# Antibody Fv designs against a Halodesulfovibrio HTH cro/C1-type domain-containing protein

Target, the HTH cro/C1-type domain-containing protein: MATIAGRNRKPWAIREYLHGQGHTMASVAKEIGVSAVQVRKTIVGDDDSQRVLAALIELGCPRKVLSLPDSMKMKQAV

Starting Fv, numbered sequentially along each chain: VH: QVQLKESGPGLVAPSQSLSITCTVSGLSLSTNSSNWVRQPPGKGLEWLGMIGLDGETSYNSTLKSRLSISKDNSKSQIFLKMNSLQTIDDARYYCVRAGKKGGRFAYWGQGTLVTVSA VL: QAVVTQESALTTSPGETVTLTCRSSTGAITFLTSANWVQEKPDHLFTGLIGAFLKRIPGVPARFSGSLIGDKAALTITGAQTEDEAIYFCALTRNNVAVFGGGTKLTVL

Predicted complex (target, then binder):
């Protein structure tokens, strides 16, 4: 079941972006130390893992295809 | 080979606007983000803002009211506009291009010197 | 507004290992924060060193590595060389907003 933010996530666009950057769901999972299942569930909108979404932002994935949960939209300095 | 070149006015009168163009080769503007950064003489780096591959912008909050970043993907150009310049804005202005795999500050231009004087 | 703090200056010798650090005034660096490292050489020659996931940017010598140490981001140069004498900036990024540190001047004697 999709989360509230996950309902608007665009899985095909996210996967296409990753492929263009030389990444797969498995390779992202390896870089950040989580399971490939956790990465897939977040990308398809069934979960809102902040660790996965932050990694996609770090890779430069457009925020508009990520549909970030409100907890990640806060205007905080580093 | 990624190359960036900034082209700006050199001298700007106080209270006037600054326009700088960055021309990028070797990477498409539609695949990765672009940043503007400045360095005042003898000082460190100040991030000004960025424009994402999809055109989304983010700005340094202290400068946001004076900044506008845009791009033209077909011309491989990134634009910086800054309003209401004062001598505090003296700096070398750099465009900075992200590389593949998320190296946000990977590729730098030579920068263009901007001096605000009457 | 966050302040990003780096050592102002460090001195090392050729062949030595040196670690530069970078911290945020807002607290420990978490997975929500990206750290990038950039080198400045004379005259105004800037190059990226460390990017996403603390990985070297292509073409950067293997002696440079990025890491997290406690609350801080770190750049380690293993076997420093004389050409590594430069100013090193970190940039901390959260949610696309970046803040640069003040830079560390590294002297290699």
């Amino acid at each position: 079941m999709a989360t509230i933010a996950g309902r608007n996530r665009k899985p095909w666009a996210i996967r296409e972006y990753l492929h263009g950057q030389g990444h797969t769901m498995a390779s992202v999972a390896k870089e950040i130390g989580v399971s490939a299942v956790q990465v897939r569930k977040t990308i398809v909108g069934d979960d809102d893992s902040q660790r996965v979404l932050a990694a996609l932002i770090e890779l430069g994935c457009p925020r508009k295809v990520l549909s970030l949960p409100d907890s990640m939209k806060m205007k905080q300095a580093v | 080979q990624v190359q960036l070149k900034e082209s700006g006015p050199g001298l700007v009168a106080p209270s006037q606007s600054l326009s700088i163009t960055c021309t990028v080769s070797g990477l498409s503007l539609s695949t990765n983000s672009s940043n503007w950064v400045r360095q005042p003489p003898g000082k460190g780096l100040e991030w000004l803002g960025m424009i994402g591959l999809d055109g989304e912008t983010s700005y340094n909050s202290t400068l946001k009211s004076r900044l506008s970043i845009s791009k033209d993907n077909s011309k491989s150009q990134i634009f910086l506009k800054m309003n209401s310049l004062q001598t505090i804005d003296d700096a070398r202005y750099y465009c900075v291009r992200a590389g593949k795999k998320g190296g946000r500050f990977a590729y730098w231009g030579q920068g263009t010197l901007v001096t605000v004087s009457a | 507004q966050a302040v990003v703090t780096q050592e102002s200056a460090l001195t090392t010798s050729p062949g030595e290992t040196v670690t530069l650090t970078c911290r945020s005034s807002t607290g420990a660096i978490t997975f929500l924060t990206s750290a990038n490292w950039v080198q400045e050489k004379p005259d105004h020659l800037f190059t990226g060193l460390i990017g996403a996931f603390l990985k070297r940017i292509p073409g950067v010598p293997a002696r440079f590595s990025g890491s997290l140490i406690g609350d801080k981001a770190a750049l380690t140069i293993t076997g420093a060389q004389t050409e590594d004498e430069a100013i090193y900036f970190c940039a901390l990024t959260r949610n696309n907003v970046a803040v640069f540190g003040g830079g560390t001047k590294l002297t290699v004697l």

Every structure, and every gain, loss or tie in binding described here, was a computational estimate, not a measurement.

## The light-chain face and nearby heavy-chain loops

The first design carried light-chain Leu32Tyr in CDR-L1, where the leucine only grazed target Gln50, Ala54 and Met72. This binder was predicted to bind about as avidly as the running best, then the starting Fv. The tyrosine packed against target Gln50 and hydrogen-bonded to it, and heavy-chain Asp54 gained contact with target Lys64. The extra contacts brought no clear benefit, and the mutation was set aside.

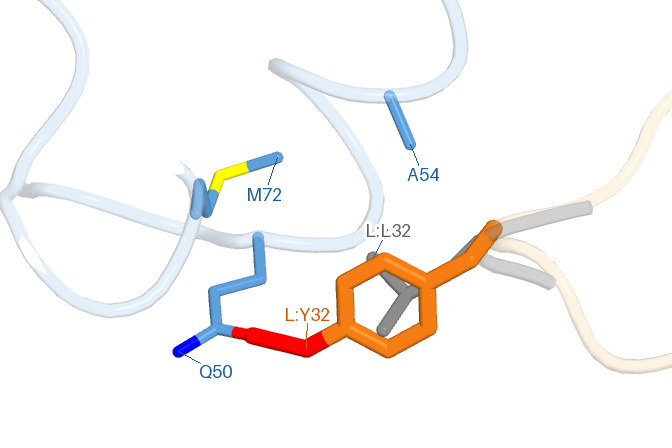
Light-chain Leu32Tyr, with the old side chain in gray, the new one in orange, and target Gln50, Ala54 and Met72 in blue. Dashes in these pictures mark polar contacts in a single prediction; the text follows the consensus of the predictions, so the two can differ.

Light-chain Gly51His changed a framework glycine that lay in faint contact with target Glu58. Introducing it gave a large decline in predicted binding. The complex could no longer be modelled with confidence. Glycine takes little space and permits unusual backbone angles, and either property may have mattered at the base of CDR-L2.

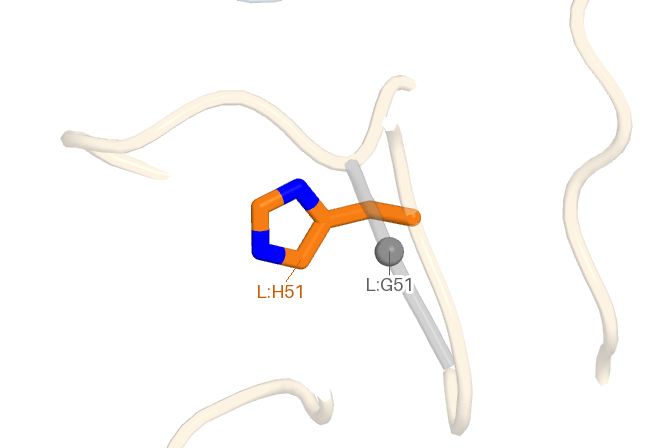
Light-chain Gly51His, with no target residue near enough to be drawn.

The next design combined heavy-chain Asn32Phe with light-chain Ala52Ser and Lys55Arg. The asparagine, in CDR-H1, had hydrogen-bonded to target Gln21. In CDR-L2, the alanine had rested against target Glu58 and the lysine had formed a salt bridge with target Glu31. With these in place, the modelled binder badly underperformed the running best. No reliable pose emerged. Phenylalanine cannot supply asparagine's side-chain hydrogen bond, but the blame could not be assigned to any one mutation.

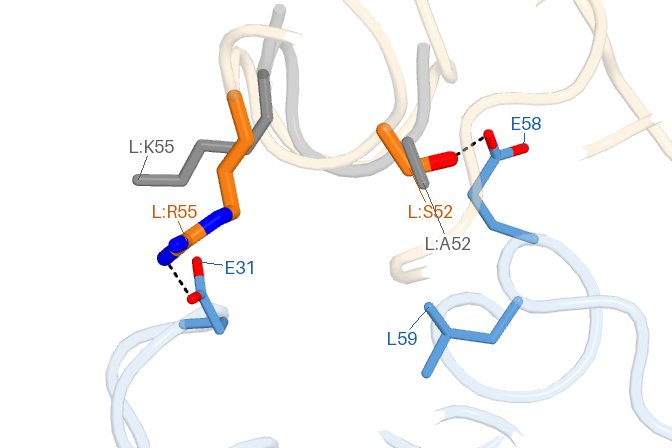
Light-chain Ala52Ser and Lys55Arg beside target Glu31, Glu58 and Leu59.

Heavy-chain Glu56Asp came with light-chain Phe31Arg and Thr93Arg. The glutamate, in CDR-H2, had packed against target Arg63, the CDR-L1 phenylalanine against target Gln50 and Arg51, and the CDR-L3 threonine had just brushed target Val78. The binder was expected to bind less avidly than the running best.

Light-chain Arg31 and Arg93 formed salt bridges with target Glu31 and Glu58, respectively, and light-chain Leu32 settled against target Arg51 and Ala55. However, the shorter heavy-chain Asp56 held no steady contact, and light-chain Ser34 lost target Glu58. The new charge pairs apparently did not repay the packing given up.

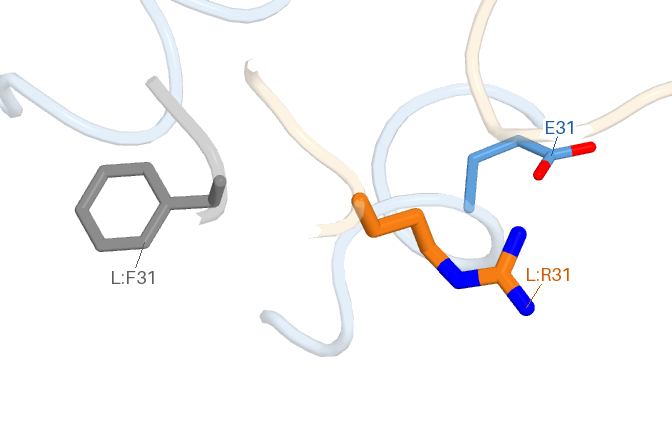
Light-chain Phe31Arg and target Glu31, with the old binder overlaid on the new pose.

## CDR-L2 against the target's helices

Light-chain Phe53Thr replaced a ring that lay against target Glu31, Ile32, Ala55, Glu58 and Leu59, at a position whose backbone also hydrogen-bonded to that Glu58. The mutation brought a steep fall in predicted binding. The model found no dependable placement for the binder. A short, branched threonine probably could not cover this partly hydrophobic patch between two helices as a flat ring did.

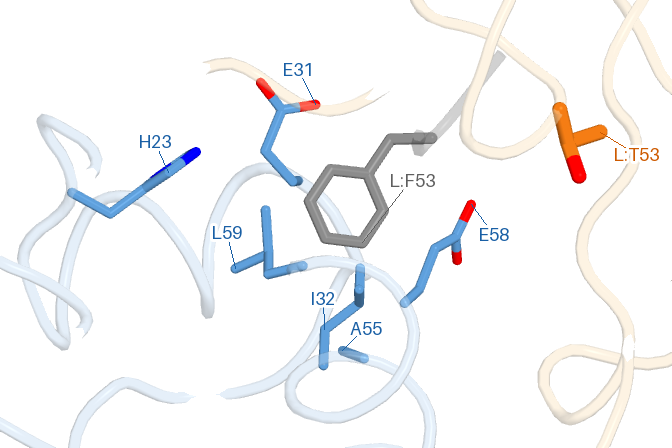
Light-chain Phe53Thr overlaid on the earlier pose, among target His23, Glu31, Ile32, Ala55, Glu58 and Leu59.

Light-chain Phe53Tyr added a hydroxyl to the same ring, with the same target contacts at stake. With it in place, the binder was computed to fall far short of the running best. Its pose was again uncertain. The site may have had no room for a longer ring system, or no partner for a hydroxyl at its tip. Phenylalanine stayed.

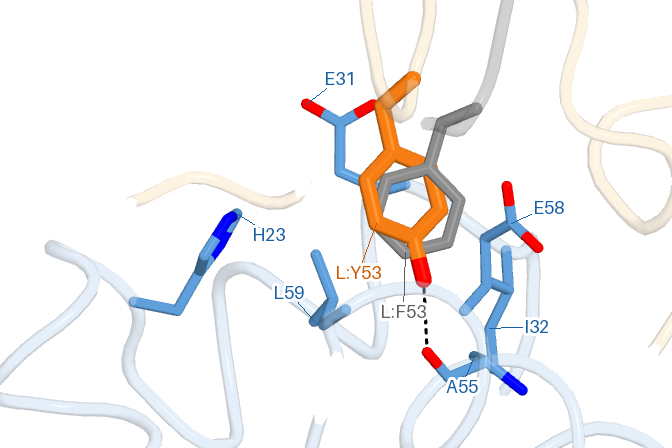
Light-chain Phe53Tyr among target His23, Glu31, Ile32, Ala55, Glu58 and Leu59.

## CDR-H3 and the light-chain contacts near the target's tail

Heavy-chain Lys101Arg and Gly102Val, both in CDR-H3, were joined by light-chain Asn95Arg in CDR-L3. The lysine had packed against target His23 and hydrogen-bonded through its backbone to target Gln21, while the glycine had skimmed target Gln21, Glu58 and Leu59. The asparagine had hydrogen-bonded to target Arg63 and the backbone of target Met72. This binder was predicted to bind much less avidly than the running best. It yielded no trustworthy pose. An arginine facing target Arg63 could have been repelled, though crowding in CDR-H3 was also plausible.

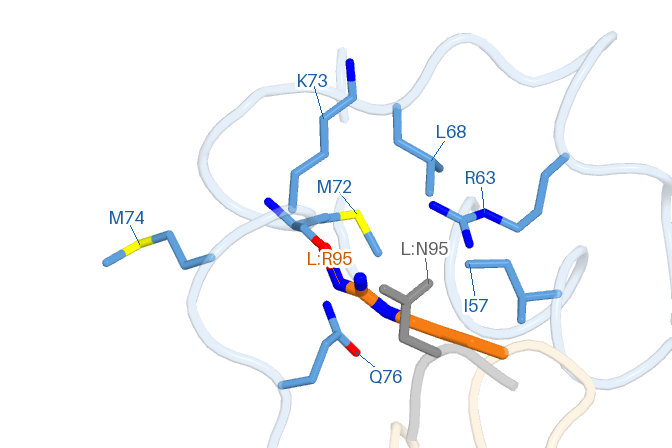
Light-chain Asn95Arg with nearby target residues, including Ile57, Arg63, Leu68 and Met72.

Heavy-chain Gly102Arg altered only that glycine, with its faint contacts to target Gln21, Glu58 and Leu59. Introducing it produced essentially no shift in computed binding. The arginine found no lasting partner. Heavy-chain Lys100 gained packing against target Gln21, and heavy-chain Lys101 traded its hydrogen bond to that residue for one to the backbone of target Gly22. The flexible arginine could presumably swing clear as the loop adjusted. It was not kept.

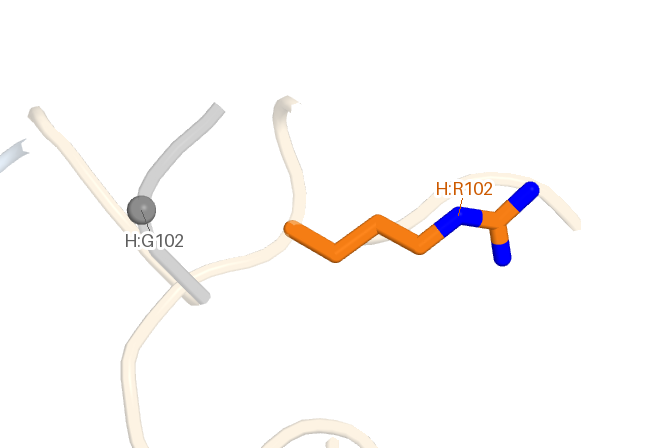
Heavy-chain Gly102Arg, with the old binder overlaid on the new pose and no target residue close enough to be drawn.

Light-chain Thr26Ala, Ser34Arg and Asn95Pro followed together. In CDR-L1, the threonine had packed against target Val78 and hydrogen-bonded to its backbone, and the serine had touched target Glu58. The asparagine had bonded to target Arg63 and Met72. With these mutations, the modelled binder trailed the running best by a wide margin.

On the light chain, Arg34 formed a salt bridge with target Glu58, Pro95 packed against target Ile57, and Asn96 picked up a hydrogen bond to target Arg63. Light-chain Ala26 only grazed the target's tail. The lost hydrogen bonds to the target's backbone may have outweighed these gains, although no mutation was isolated.

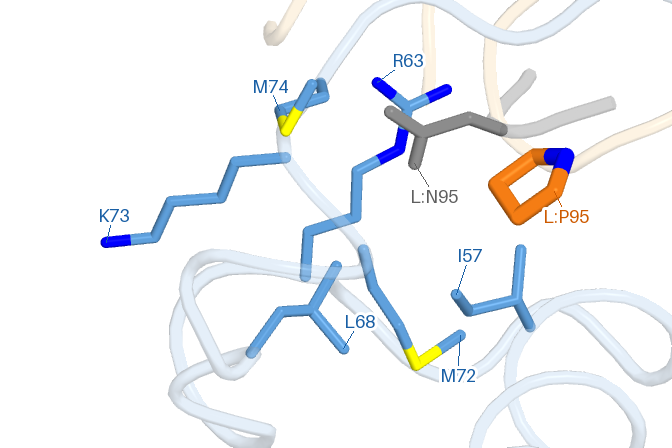
Light-chain Asn95Pro with nearby target residues, including Ile57, Arg63, Leu68 and Met72.

## CDR-H2 and the light-chain loops across from it

Heavy-chain Asp54Leu changed a CDR-H2 residue that packed against target Pro62. The binder was expected to hold the target less avidly than the running best. Leucine still packed against that proline, while light-chain Phe31 lost contact with target Gln50. These contacts did not fully explain the decline, though an acid plausibly suited the neighbourhood of target Arg63 and Lys64 better than a hydrocarbon.

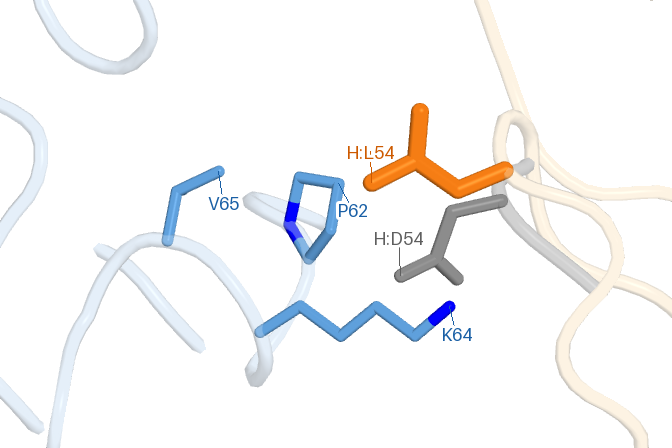
Heavy-chain Asp54Leu beside target Pro62, Lys64 and Val65.

Heavy-chain Ser58Asp, further along CDR-H2, replaced a serine with no steady target contact. Introducing it gave an improvement in predicted binding. The aspartate formed a salt bridge with target Arg63, so it likely helped by adding a complementary charge without sacrificing an existing contact. This design became the running best.

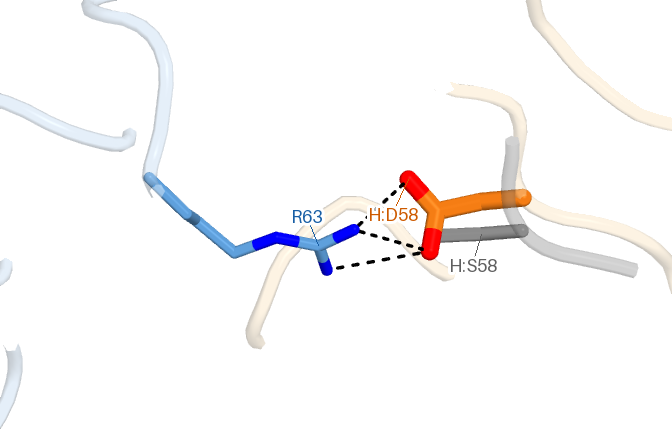
Heavy-chain Ser58Asp and target Arg63.

Light-chain Thr33Ile changed a CDR-L1 threonine that had no consistent contact with the target. With it in place, the binder outperformed the running best in the prediction. The isoleucine packed against target Val78, the last residue of the sequence. The larger, nonpolar side chain probably helped bury that valine, and it was carried forward alongside heavy-chain Asp58.

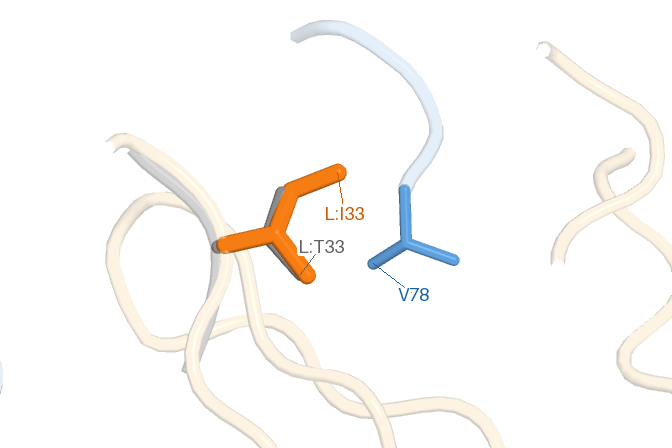
Light-chain Thr33Ile and target Val78.

The next design combined heavy-chain Glu56Trp with light-chain Leu32Tyr and Phe53His. By then the glutamate formed a salt bridge with target Arg63 and packed against target Lys64. The leucine still grazed target Gln50, Ala54 and Met72, and the phenylalanine retained its contacts with target Glu31, Ile32, Ala55, Glu58 and Leu59. This binder was predicted to bind more avidly than the running best, and all three mutations were kept.

Heavy-chain Trp56 lay against target Arg63 and Lys64, whose long, positively charged side chains suit an aromatic face, and heavy-chain Asp54 gained hydrogen bonds to their backbone. Light-chain Tyr32 hydrogen-bonded to target Gln50 and packed against it and target Met72. Light-chain His53 gave up target Glu58 but kept the packing against target Ile32, Ala55 and Leu59 and hydrogen-bonded to target Glu31. Light-chain Arg94 lost contact with target Val78.

Histidine may have fitted where threonine and tyrosine had not because it is both flat and compact. Still, no single mutation could be credited, and the tyrosine at light-chain position 32 had been neutral alone in the starting Fv.

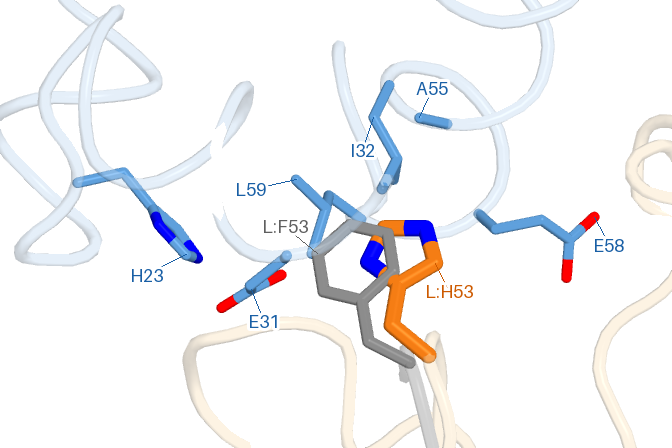
Light-chain Phe53His among target His23, Glu31, Ile32, Ala55, Glu58 and Leu59.

## The loops around target Glu58 and Glu31

Light-chain Arg94Ser, Asn96Lys and Val97Ile all fell in CDR-L3. The arginine had packed against target Gln76, the asparagine had brushed target Ile57, Glu58 and Arg63, and the valine had grazed target Lys75 and Val78. Together they produced a sharp decline in computed binding. No confident arrangement of the complex remained. Lost packing or a lysine near target Arg63 could have contributed, but the effects could not be separated.

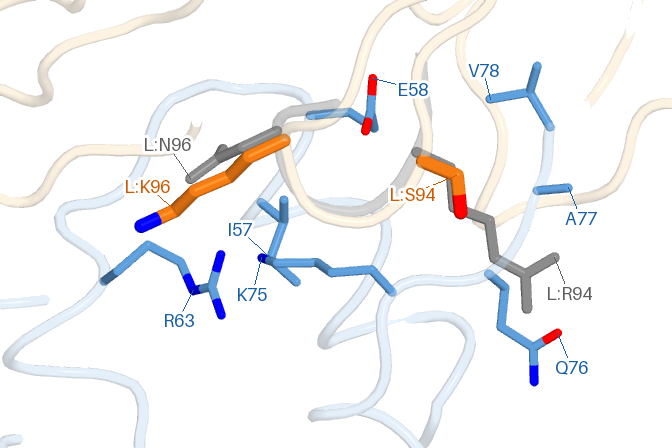
Light-chain Asn96Lys and Arg94Ser overlaid on the earlier pose, with target residues including Glu58, Arg63 and Gln76.

Heavy-chain Gly102Val was then tried alone, at a glycine now in slight contact with target Glu58 and Leu59. With it in place, the modelled binder greatly underperformed the running best. The valine made no steady contact. Heavy-chain Asp58 lost the salt bridge it had by then formed with target Lys75, light-chain Asn95 lost a backbone hydrogen bond to that lysine, and light-chain Thr26 lost its packing against target Val78. Since arginine had been tolerated here earlier, valine's branching close to the backbone may have strained the loop and shifted the binder.

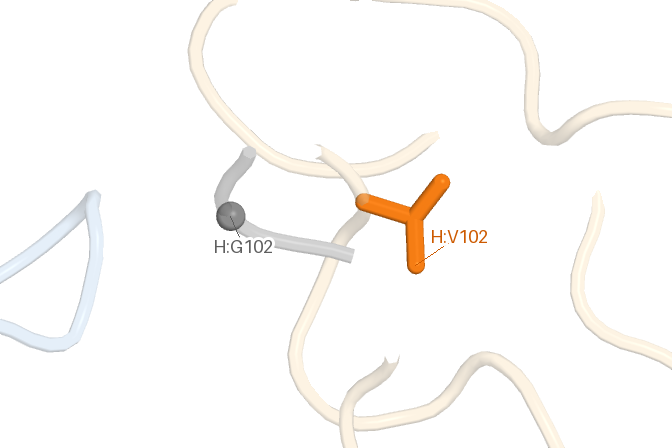
Heavy-chain Gly102Val, with the old binder overlaid on the new pose and no target residue within drawing range.

Light-chain Thr93Ala replaced a threonine that now hydrogen-bonded to target Glu58. The binder was expected to bind far less avidly than the running best. Its position on the target became uncertain. Alanine has no hydroxyl to offer a carboxylate, which suggested that this small polar contact mattered.

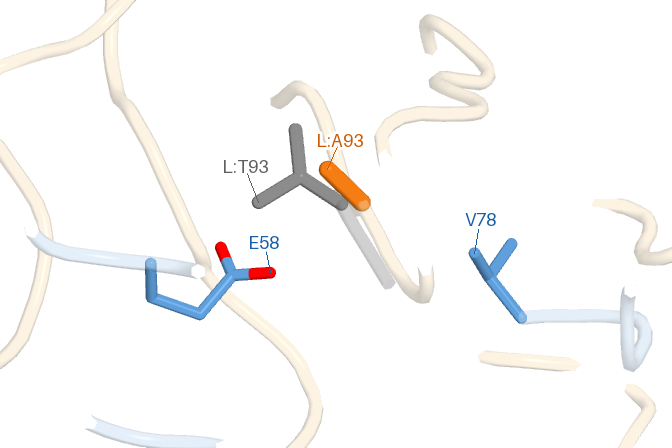
Light-chain Thr93Ala overlaid on the earlier pose, with target Glu58 and Val78.

Light-chain Lys55Glu reversed the charge of a lysine that hydrogen-bonded to target His23 and both packed against and formed a salt bridge with target Glu31. Introducing it caused a large drop in predicted binding. No reliable complex was obtained. The mutation most likely turned attraction to target Glu31 into repulsion.

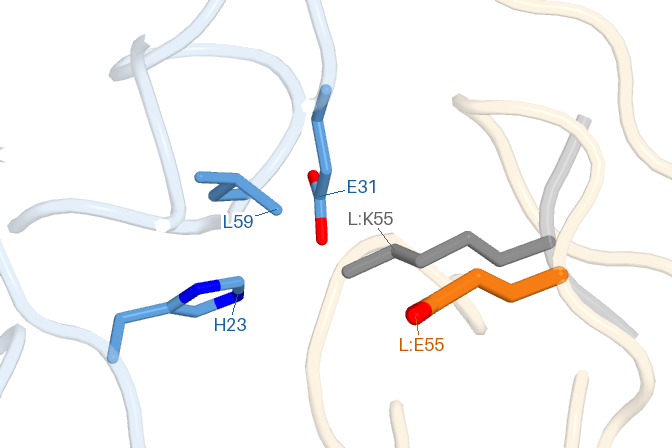
Light-chain Lys55Glu overlaid on the earlier pose, with target His23, Glu31 and Leu59.

Light-chain Ser34Gly removed a side chain that packed against target Glu58 and hydrogen-bonded to it. With glycine in place, the binder was computed to lag far behind the running best. The pose could not be settled. As with light-chain Thr93Ala, target Glu58 had probably lost a useful hydroxyl partner, and glycine may also have loosened the loop.

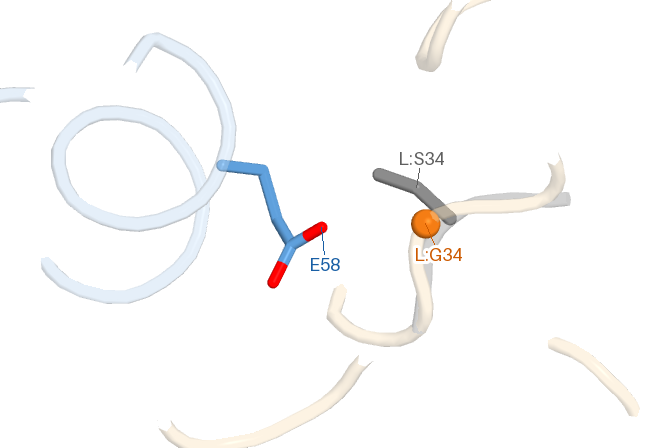
Light-chain Ser34Gly overlaid on the earlier pose, with target Glu58.

## The whole interface

The best design overall carried heavy-chain Glu56Trp and Ser58Asp with light-chain Leu32Tyr, Thr33Ile and Phe53His. It was predicted to bind far better than the starting Fv, with a confidently modelled interface.

Final Fv: VH: QVQLKESGPGLVAPSQSLSITCTVSGLSLSTNSSNWVRQPPGKGLEWLGMIGLDGWTDYNSTLKSRLSISKDNSKSQIFLKMNSLQTIDDARYYCVRAGKKGGRFAYWGQGTLVTVSA VL: QAVVTQESALTTSPGETVTLTCRSSTGAITFYISANWVQEKPDHLFTGLIGAHLKRIPGVPARFSGSLIGDKAALTITGAQTEDEAIYFCALTRNNVAVFGGGTKLTVL

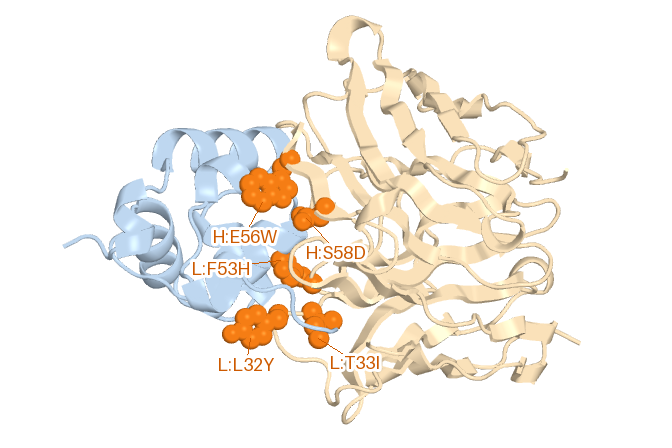
The final complex, with the target in pale blue, the binder in pale orange, and side chains that differ from the start as orange spheres.

The predictions favored small hydroxyl-bearing residues, light-chain Ser34 and Thr93, around target Glu58, and light-chain Lys55 opposite target Glu31. The patch of target Ile32, Ala55 and Leu59 suited a compact ring, phenylalanine or histidine, at light-chain position 53. Target Val78 favored nonpolar packing from light-chain Ile33.

Near the basic target residues Arg63, Lys64 and Lys75, the predictions favored aspartates at heavy-chain positions 54 and 58 and, as part of a combined change, tryptophan at 56. The best design also retained hydrogen bonds from heavy-chain Asn32 to target Gln21, light-chain Asn95 to target Arg63 and Met72, and light-chain Thr26 to target Val78, though none was tested alone.

On the light chain, the predictions argued against histidine in place of Gly51, threonine or tyrosine at 53, an acid at 55, and loss of the hydroxyl at 34 or 93. On the heavy chain, they disfavored leucine at 54 and valine at 102. A new salt bridge was favored when it came from a previously idle position, but not in designs that gave up established contacts along the way.